The starting design is an 88-residue helical minibinder against a rhodanese-like domain-containing protein from Pontivivens ytuae.

Target: MVAEANTVVEHIPAADALGLVEHPDVQFIDLRDVREVHREGHIPGDYHCPRGMLEFWLDPTSEYAKSVFQQDKKYVFYCAAGMRSALAARTAQEMGLRNVAHIEDGFAGWRAAGGPVKERLRIL

Starting design: GSPEAEEEFEELMEEAEEIEDIYEELMEDDASKEELRRFARRIRRFIQRIRRFLARNPGEDREIRRYARKFLRVLRRLLRRVEELLRQ

In silico complex, binder last:
């Protein structure tokens, strides 16, 4: 499944994506759940879209559609290790989202590459 | 979980972070009593919003409900601190 998705979805090593942080033409999408984000932090400037909401938030005919997915940007999906994001990015492409990529080694690769990390829900 | 509940929970997370940022700024700058009163009102509104969220979503995902209850605990503690400052 993941290997097949990576044949049709652009996949980027985290080390090659560091220069895209807060780039005005790029939107990182964090697919992890609230526990992962709270525990480990996240990429500055990203948008949190838990995997279970993706189709609802992408579909422009859904009452849950989010304007973040209706912009002229490169959408870079990520999860913890790159497996969920490969499948999610393929789904997003199939649903008509343009200019889609994902971080092939996930947030783990991001940390290993020394990428910037921002805390969330610090008050807890 | 319903899409409505998940969407609202995302909004709760965003507000919690905004509350956190405001608190840090107010403590750093020796906030006026007027600023503290506005902040207390915002905390009270957020507490009520979370209570309504929990009441409307009794069967929602255990994780979301757990985090909503964590927010309430922290916000009540924060409100008490702000109210104490207002009495000084």
């Amino acid at each position: 499944m993941v290997a097949e998705a990576n044949t049709v979805v652009e996949h980027i090593p985290a080390a090659d994506a560091l220069g895209l942080v807060e780039h005005p033409d790029v939107q990182f999408i964090d697919l992890r759940d609230v526990r992962e984000v709270h525990r480990e932090g996240h990429i500055p400037g990203d948008y949190h879209c838990p995997r279970g909401m993706l189709e609802f938030w992408l579909d422009p005919t859904s009452e849950y559609a989010k304007s973040v997915f209706q912009q002229d940007k490169k959408y870079v999906f990520y999860c913890a290790a790159g497996m969920r994001s490969a499948l999610a990015a393929r789904t997003a492409q199939e649903m008509g989202l343009r200019n889609v990529a994902h971080i092939e080694d996930g947030f783990a690769g991001w940390r290993a590459a020394g990428g910037p990390v921002k805390e969330r829900l610090r008050i807890l | 979980g319903s899409p409505e509940a998940e969407e609202e929970f995302e909004e709760l997370m965003e507000e919690a972070e905004e509350i956190e940022d405001i608190y840090e700024e107010l403590m750093e700058d020796d906030a006026s009593k007027e600023e503290l009163r506005r902040f207390a009102r915002r905390i009270r509104r957020f507490i009520q919003r979370i209570r309504r969220f929990l009441a409307r979503n009794p069967g929602e995902d255990r994780e979301i409900r757990r985090y909503a209850r964590k927010f309430l605990r922290v916000l009540r503690r924060l409100l008490r601190r702000v109210e104490e400052l207002l009495r000084q």

The binder's first helix runs from the target's Phe56 and Tyr64, past His48, to Arg120 and Arg122. Its third helix lies against the target's Val34, His38 and C-terminal tail. All structures here, and all gains, losses and ties, are computed rather than measured.

Each design is built on and compared with the working design, the best so far, and its substitutions are kept only if it improves on it. Substituted residues belong to the binder, and the residues they contact belong to the target.

## Design 1

Glu4Arg replaces a residue that hydrogen-bonds to Tyr64 near the target's Glu63. Glu7Ser removes a salt bridge to Lys66, and Val74Thr alters a contact with Ile123 and Leu124. With these adopted, the target is predicted to be held more tightly, and this becomes the working design. Ser7 hydrogen-bonds to Trp57, while binder Glu11 takes over the Lys66 bridge. Arg4 may help by ending the repulsion between two acids.

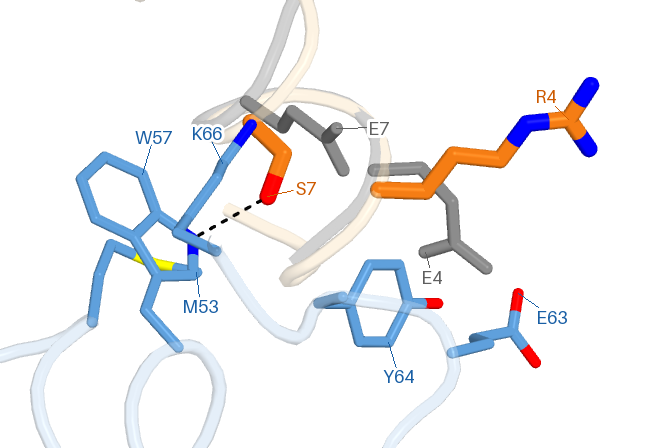
Glu7Ser and Glu4Arg near Trp57, Glu63, Tyr64 and Lys66, with old side chains gray, new ones orange and target residues blue. Only one of the repeated predictions is pictured each time, with dashes for its possible hydrogen bonds; the discussion ignores those that don't recur across predictions.

## Design 2

Glu10His changes a partner of His48, Trp57 and Arg120, and Ala16Phe enlarges a residue that grazes Leu121. The pair makes for a worse predicted binder. His10 reaches Tyr47 and the His48 backbone, and Phe16 meets Ile123, but these may not repay the Arg120 salt bridges lost at binder positions 10 and 17.

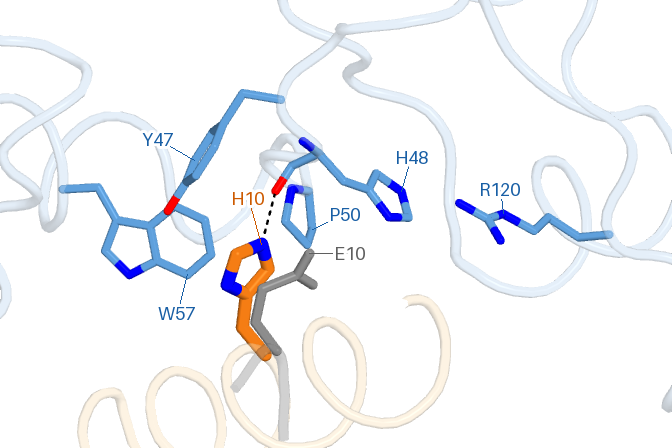
Glu10His among the target's Tyr47, His48, Trp57 and Arg120.

## Design 3

Met13Tyr changes a residue lying against Val34, His48 and Arg120, and Glu63Trp one against Arg35. Modelled binding is looser than in the working design. Both rings touch Val34, but binder Tyr67 loses its hydrogen bond to His38, suggesting that the added bulk disturbs neighboring contacts.

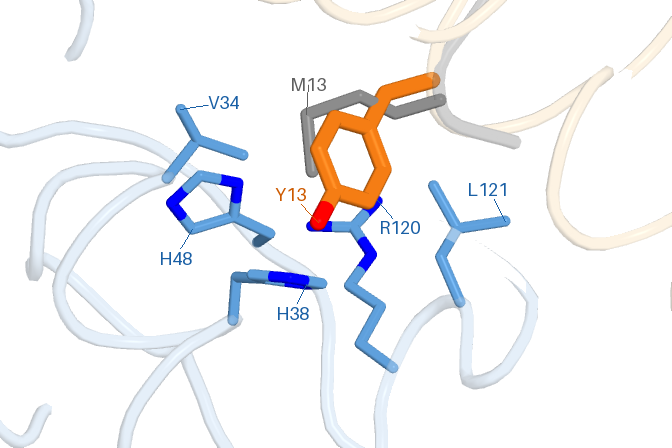
Met13Tyr beside the target's Val34, His48, Arg120 and Leu121.

## Design 4

Glu24Arg reverses a charge paired with Arg122. Tyr67Phe removes the hydroxyl that bonds to His38. The variant is expected to associate less readily. Arg24 now faces a like charge, and Phe67 loses the hydrogen bond along with contacts to Leu121 and Leu124. Either could account for the decline.

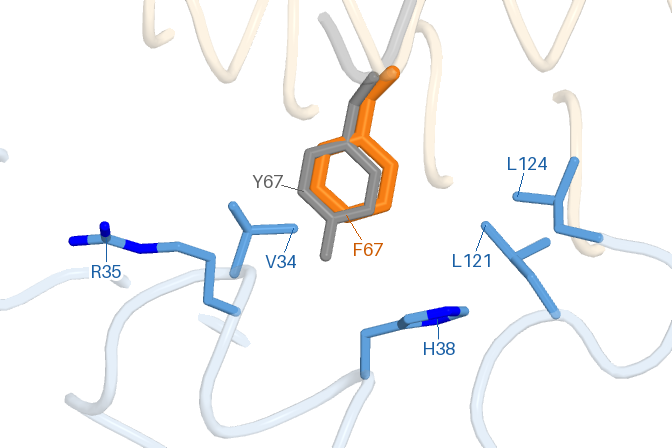
Tyr67Phe near the target's Val34, His38, Leu121 and Leu124.

## Design 5

Asp21Glu lengthens a residue at the fringe of Lys118 and Arg122, and Thr74Gln replaces one resting on Ile123. The model indicates that this strongly disfavors complex formation. No reliable placement on the target emerges, so contacts cannot explain why such modest changes cost so much.

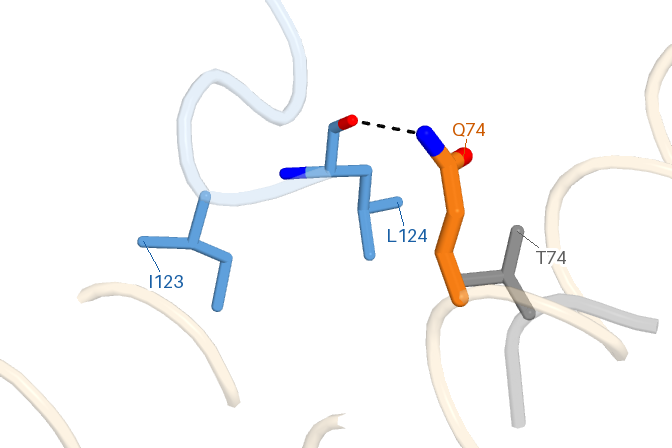
Thr74Gln by the target's Ile123 and Leu124.

## Design 6

Glu14Tyr changes a residue that skims Tyr47 and Arg120, Glu63Asn one touching Arg35, and Phe71Lys one against Leu121 and Leu124. This binder is predicted to underperform the working design by a wide margin. Its position is uncertain, although a lysine would plausibly be a poor partner for two leucines.

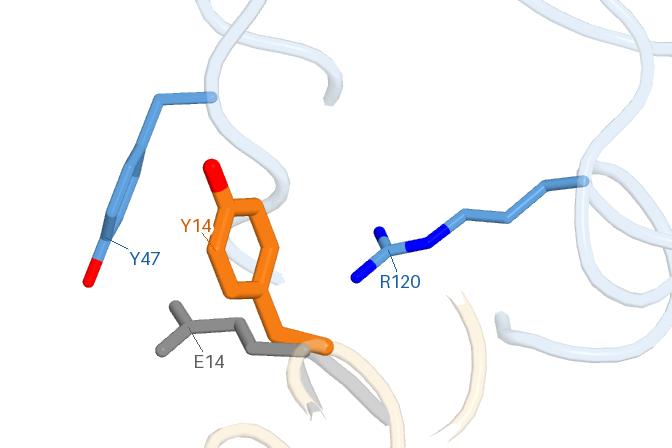
Glu14Tyr, overlaid on the earlier pose, near the target's Tyr47 and Arg120.

## Design 7

Gly1Ser falls at the free N terminus. Glu10Tyr gives up a hydrogen bond to His48 and a salt bridge to Arg120. If both are adopted, the computed hold on the target tightens, so they are carried forward. Tyr10 spreads across His48, Pro50, Met53 and Trp57, a largely nonpolar patch suited to a ring. It is the likelier contributor, since Ser1 makes no lasting contact.

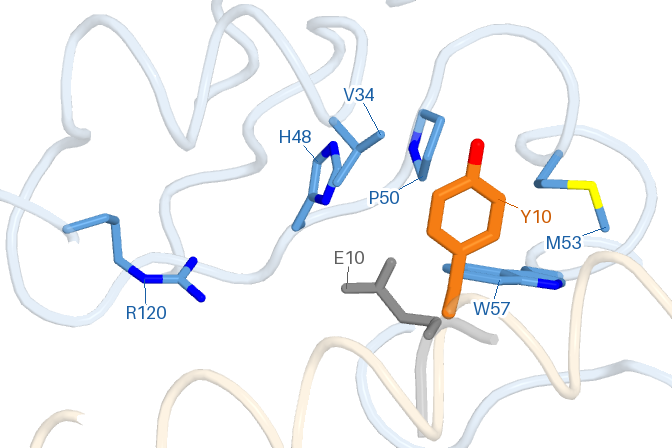
Glu10Tyr at the target's His48, Pro50, Met53 and Trp57.

## Design 8

Ser7Lys replaces the hydrogen-bond partner of Trp57, and Phe71His changes a residue now lacking steady target contact. Together they make for a much worse binder in the model, with no dependable pose. A long cation may fit poorly near the target's Lys66, though His71 could also be responsible.

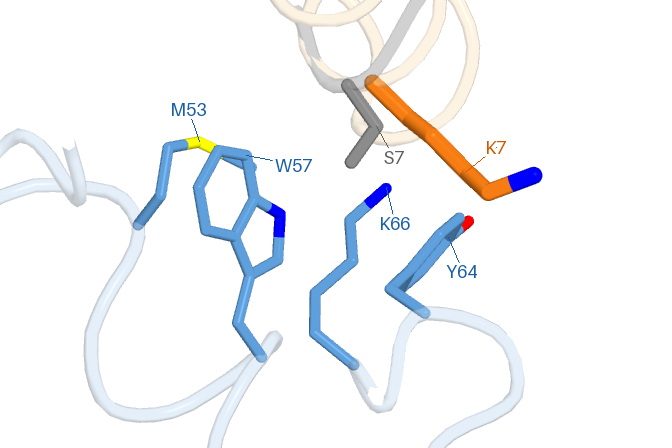
Ser7Lys, overlaid on the earlier pose, near the target's Trp57, Tyr64 and Lys66.

## Design 9

Tyr10Phe takes the hydroxyl off the ring on the Trp57 patch. Glu17Phe removes a hydrogen bond to His42 and salt bridges to Lys118 and Arg120. Predicted binding is far looser. Phe10 keeps most of its packing but loses His48, while Phe17 meets Val37, Arg120 and Leu121. Losing an acid among basic residues may be the larger cost.

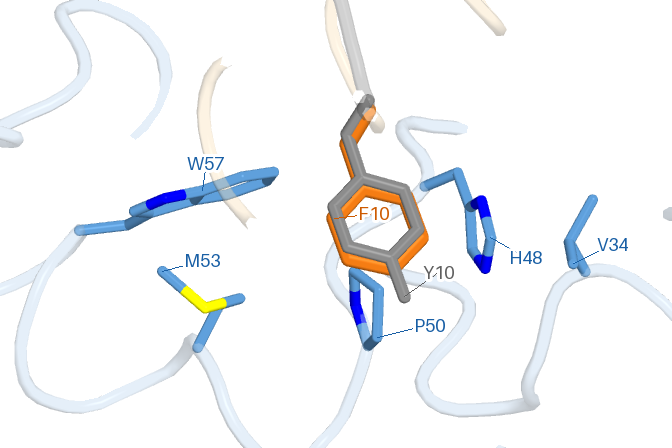
Tyr10Phe against the target's Pro50, Met53 and Trp57, with His48 nearby.

## Design 10

Met13Glu puts an acid where methionine touches Val34, and Glu14Asn replaces a hydrogen-bond partner of Tyr47. This variant is predicted to associate far more readily and becomes the working design. Glu13 keeps Val34, hydrogen-bonds to His38 and His48, and forms a salt bridge with Arg120. Asn14 lies against Tyr47 and bonds to Arg120 and the His48 backbone. Together they appear to satisfy polar groups that methionine could not.

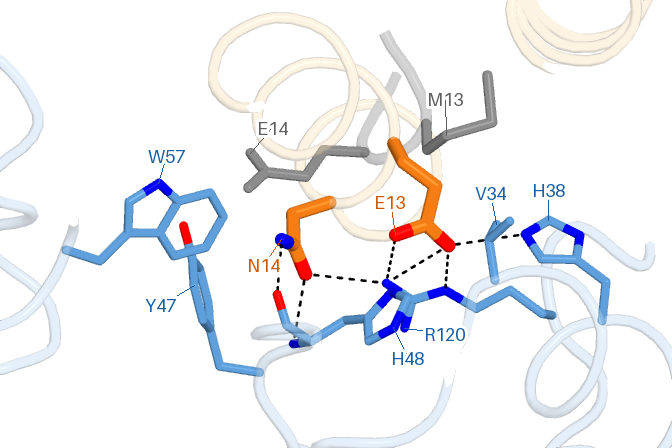
Met13Glu and Glu14Asn among the target's His38, Tyr47, His48 and Arg120.

## Design 11

Asn14His alters that link to His48 and Arg120. Glu20Phe replaces an acid bonded to the backbone of Leu121, Arg122 and Ile123. By the computed estimate, complex formation is essentially unaffected, so the working design stays. His14 keeps the backbone bond and adds Trp57 but loses Arg120, and Phe20 lies along the same three tail residues. Packing may offset the missing hydrogen bonds.

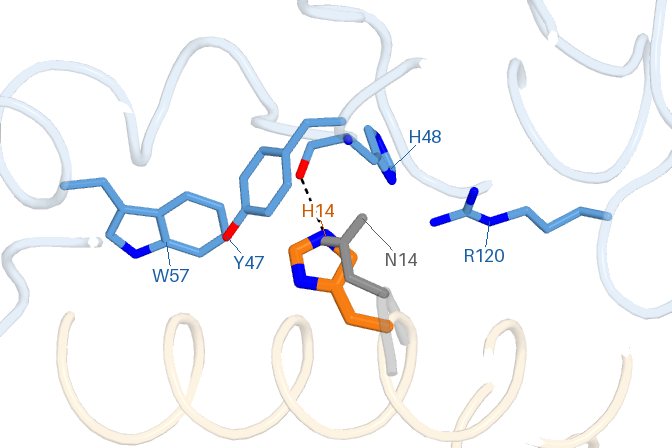
Asn14His beside the target's Tyr47, His48, Trp57 and Arg120.

## Design 12

Glu17Arg changes a partner of His42, Arg120 and Leu121. Glu20Met removes the bonds to the tail backbone, and Glu24Asp shortens an acid paired with Lys118 and Arg122. The result is expected to underperform the working design. Arg17 finds Asp46, but Met20 touches only Arg120, and binder Glu13 loses its bridge to that arginine. A positive charge here may unsettle the polar network.

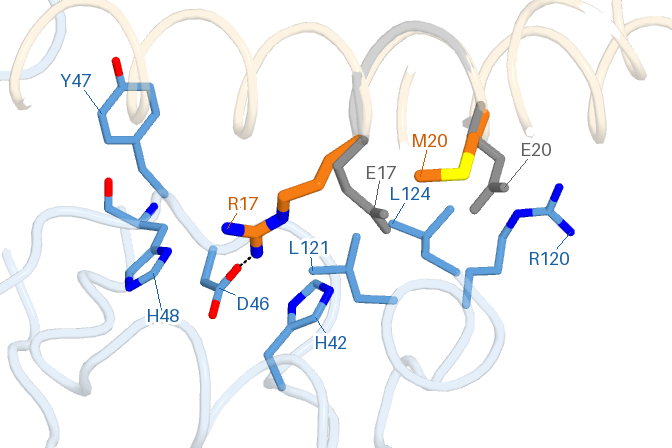
Glu17Arg and Glu20Met near the target's His42, Asp46, Arg120 and Leu121.

## Design 13

Tyr10Arg replaces the ring on Pro50, Met53 and Trp57, and Glu24Lys reverses the charge facing Lys118 and Arg122. Should these be adopted, the predicted hold is far weaker. The binder cannot be placed with confidence, but one cation on a nonpolar patch and another beside basic residues are both plausible liabilities.

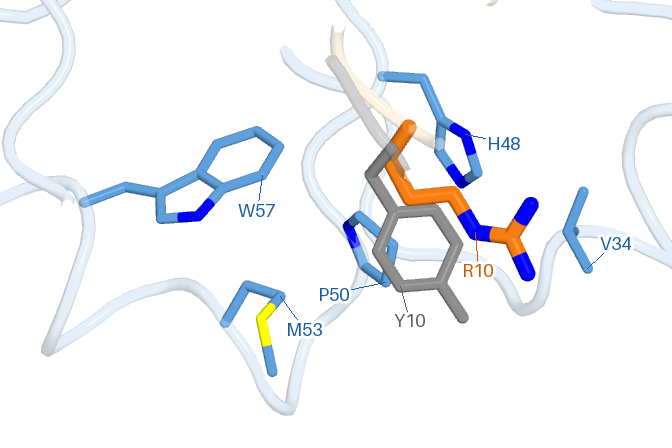
Tyr10Arg by the target's His48, Pro50, Met53 and Trp57.

## Design 14

Glu13Asn neutralizes the acid between His38, His48 and Arg120. Arg77Tyr replaces a residue bonded to the Leu124 backbone. These make for a worse predicted binder. Asn13 hydrogen-bonds to all three partners but loses the salt bridge and Val34, while Tyr77 shifts to Ile123. Charge may matter at position 13, though the two effects cannot be separated.

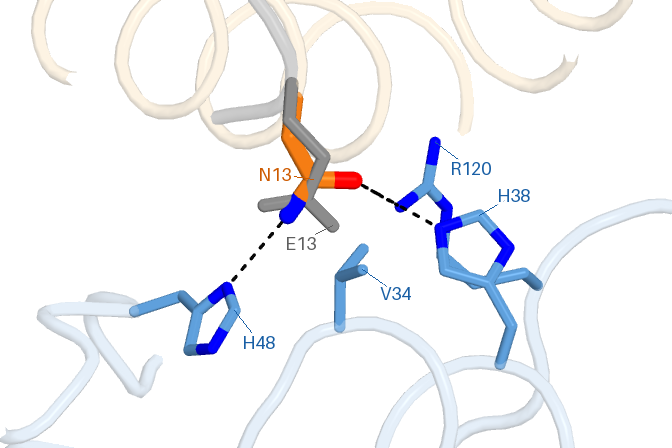
Glu13Asn among the target's Val34, His38, His48 and Arg120.

## Design 15

Phe9Met changes a residue that brushes Val34, and Asp21Ser removes a salt bridge to Lys118. The modelled binding is looser. Met9 has no stable contact and Ser21 scarcely reaches Lys118. Binder Glu13 also loses its His48 bond, so the cost may extend beyond the missing charge pair.

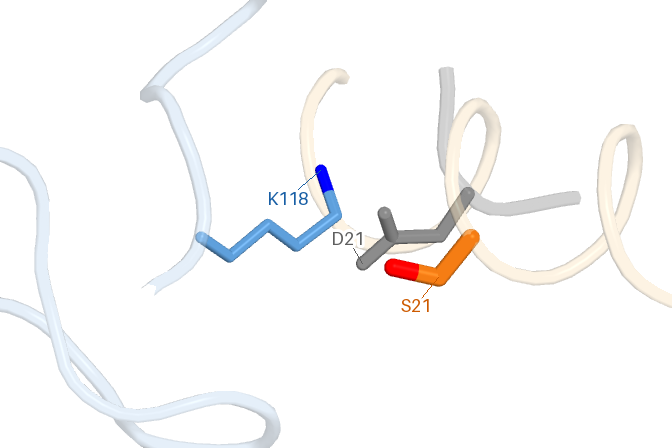
Asp21Ser next to the target's Lys118.

## Design 16

Ser7Trp enlarges a residue contacting Trp57, Tyr64 and Lys66. Asp21Tyr removes the Lys118 bridge, and Lys70Val shortens a residue on Leu124. The variant is expected to associate far less readily, and no convincing complex forms in the model. Crowding at position 7 is one possible cause.

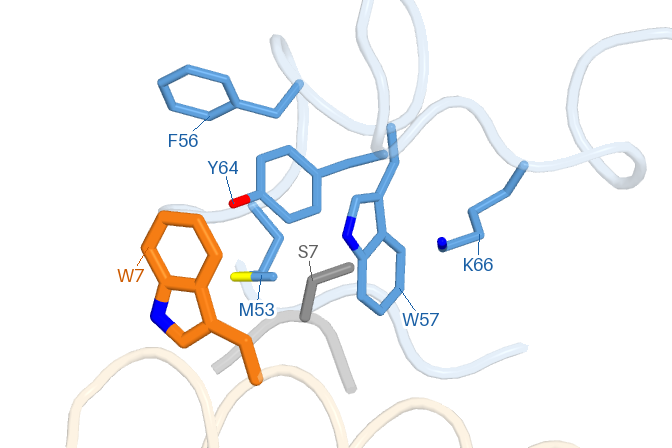
Ser7Trp amid the target's Phe56, Trp57, Tyr64 and Lys66.

## Design 17

Pro3Ser changes a residue on Phe56 and Tyr64, Arg4Trp another on Tyr64, and Glu63Gln removes a salt bridge to Arg35. The calculation suggests this disfavors complex formation. Trp4 keeps Tyr64, but Ser3 only grazes Met53 and Gln63 has no regular partner. Lost nonpolar packing and lost charge pairing may both contribute.

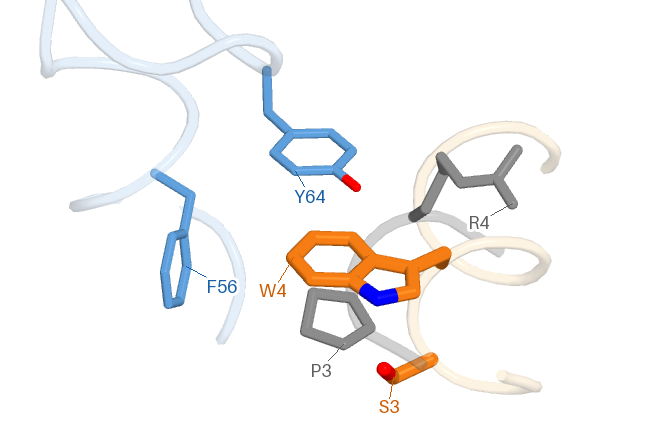
Arg4Trp and Pro3Ser by the target's Phe56 and Tyr64.

## Design 18

Pro3Leu enlarges the residue on Phe56 and Tyr64, and Glu20Val gives up the hydrogen bonds to the tail backbone. This binder is predicted to outbind the working design and replaces it. Leu3 adds Met53 to its contacts, while Val20 rests on Leu121. Better nonpolar matching at one or both sites probably outweighs the lost bonds.

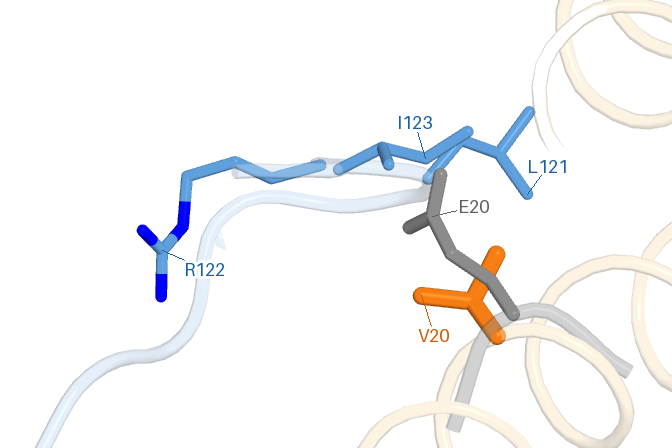
Glu20Val beside the target's Leu121, Arg122 and Ile123.

## Design 19

Ser7Phe, Asn14Phe and Asp21Trp put rings in place of residues that bond to Trp57, to His48 and Arg120, and to Lys118, respectively. With these adopted, the target is expected to be held far more weakly. No trustworthy pose remains, perhaps because three compact polar contacts give way to bulk at once.

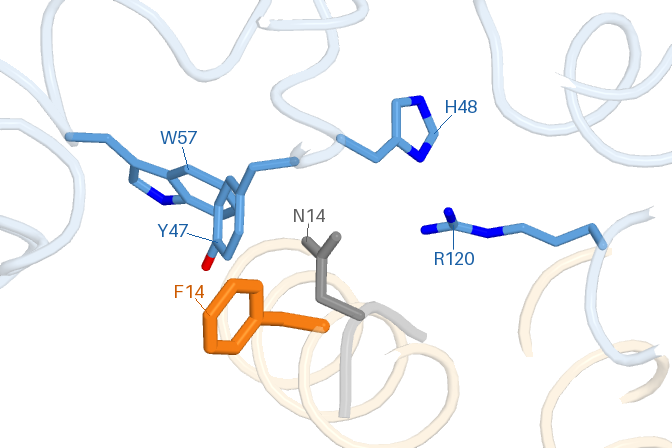
Asn14Phe, overlaid on the earlier pose, near the target's Tyr47, His48, Trp57 and Arg120.

## The final design

Design 18 is the best overall, with a confidently modelled interface and far better predicted binding than the start. It carries Gly1Ser, Pro3Leu, Glu4Arg, Glu7Ser, Glu10Tyr, Met13Glu, Glu14Asn, Glu20Val and Val74Thr.

Final sequence: SSLRAESEFYELENEAEEIVDIYEELMEDDASKEELRRFARRIRRFIQRIRRFLARNPGEDREIRRYARKFLRTLRRLLRRVEELLRQ

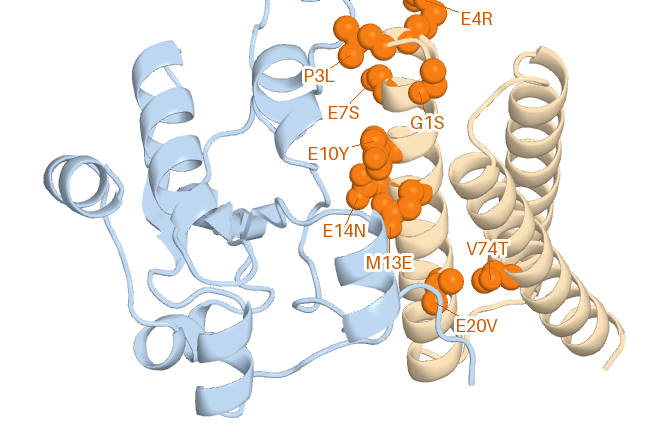
The final complex, with the target pale blue, the binder pale orange and side chains that differ from the start as orange spheres.

## What the target wants

The predictions favor a first helix that matches several distinct surfaces, although substitutions came in groups and individual preferences are inferred. Binder Leu3 and Tyr10 cover the nonpolar patch around the target's Met53, Phe56 and Trp57, with a small serine at position 7 and Arg4 pairing with the target's Glu63. In the middle, binder Glu13, Asn14 and Glu17 supply polar partners for the target's His38, His42, His48 and Arg120. Further along, position 20 accepts valine against the target's Leu121, and acids at 21 and 24 meet its Lys118.

On the third helix, the predictions favor keeping binder Glu63 opposite the target's Arg35, Tyr67 against its Val34 and His38, and Phe71 and Thr74 on its tail. They argue against large side chains at binder positions 7 and 21, positive charges at 10, 17 and 24, and trading the acids at 13 or 17 for neutral residues.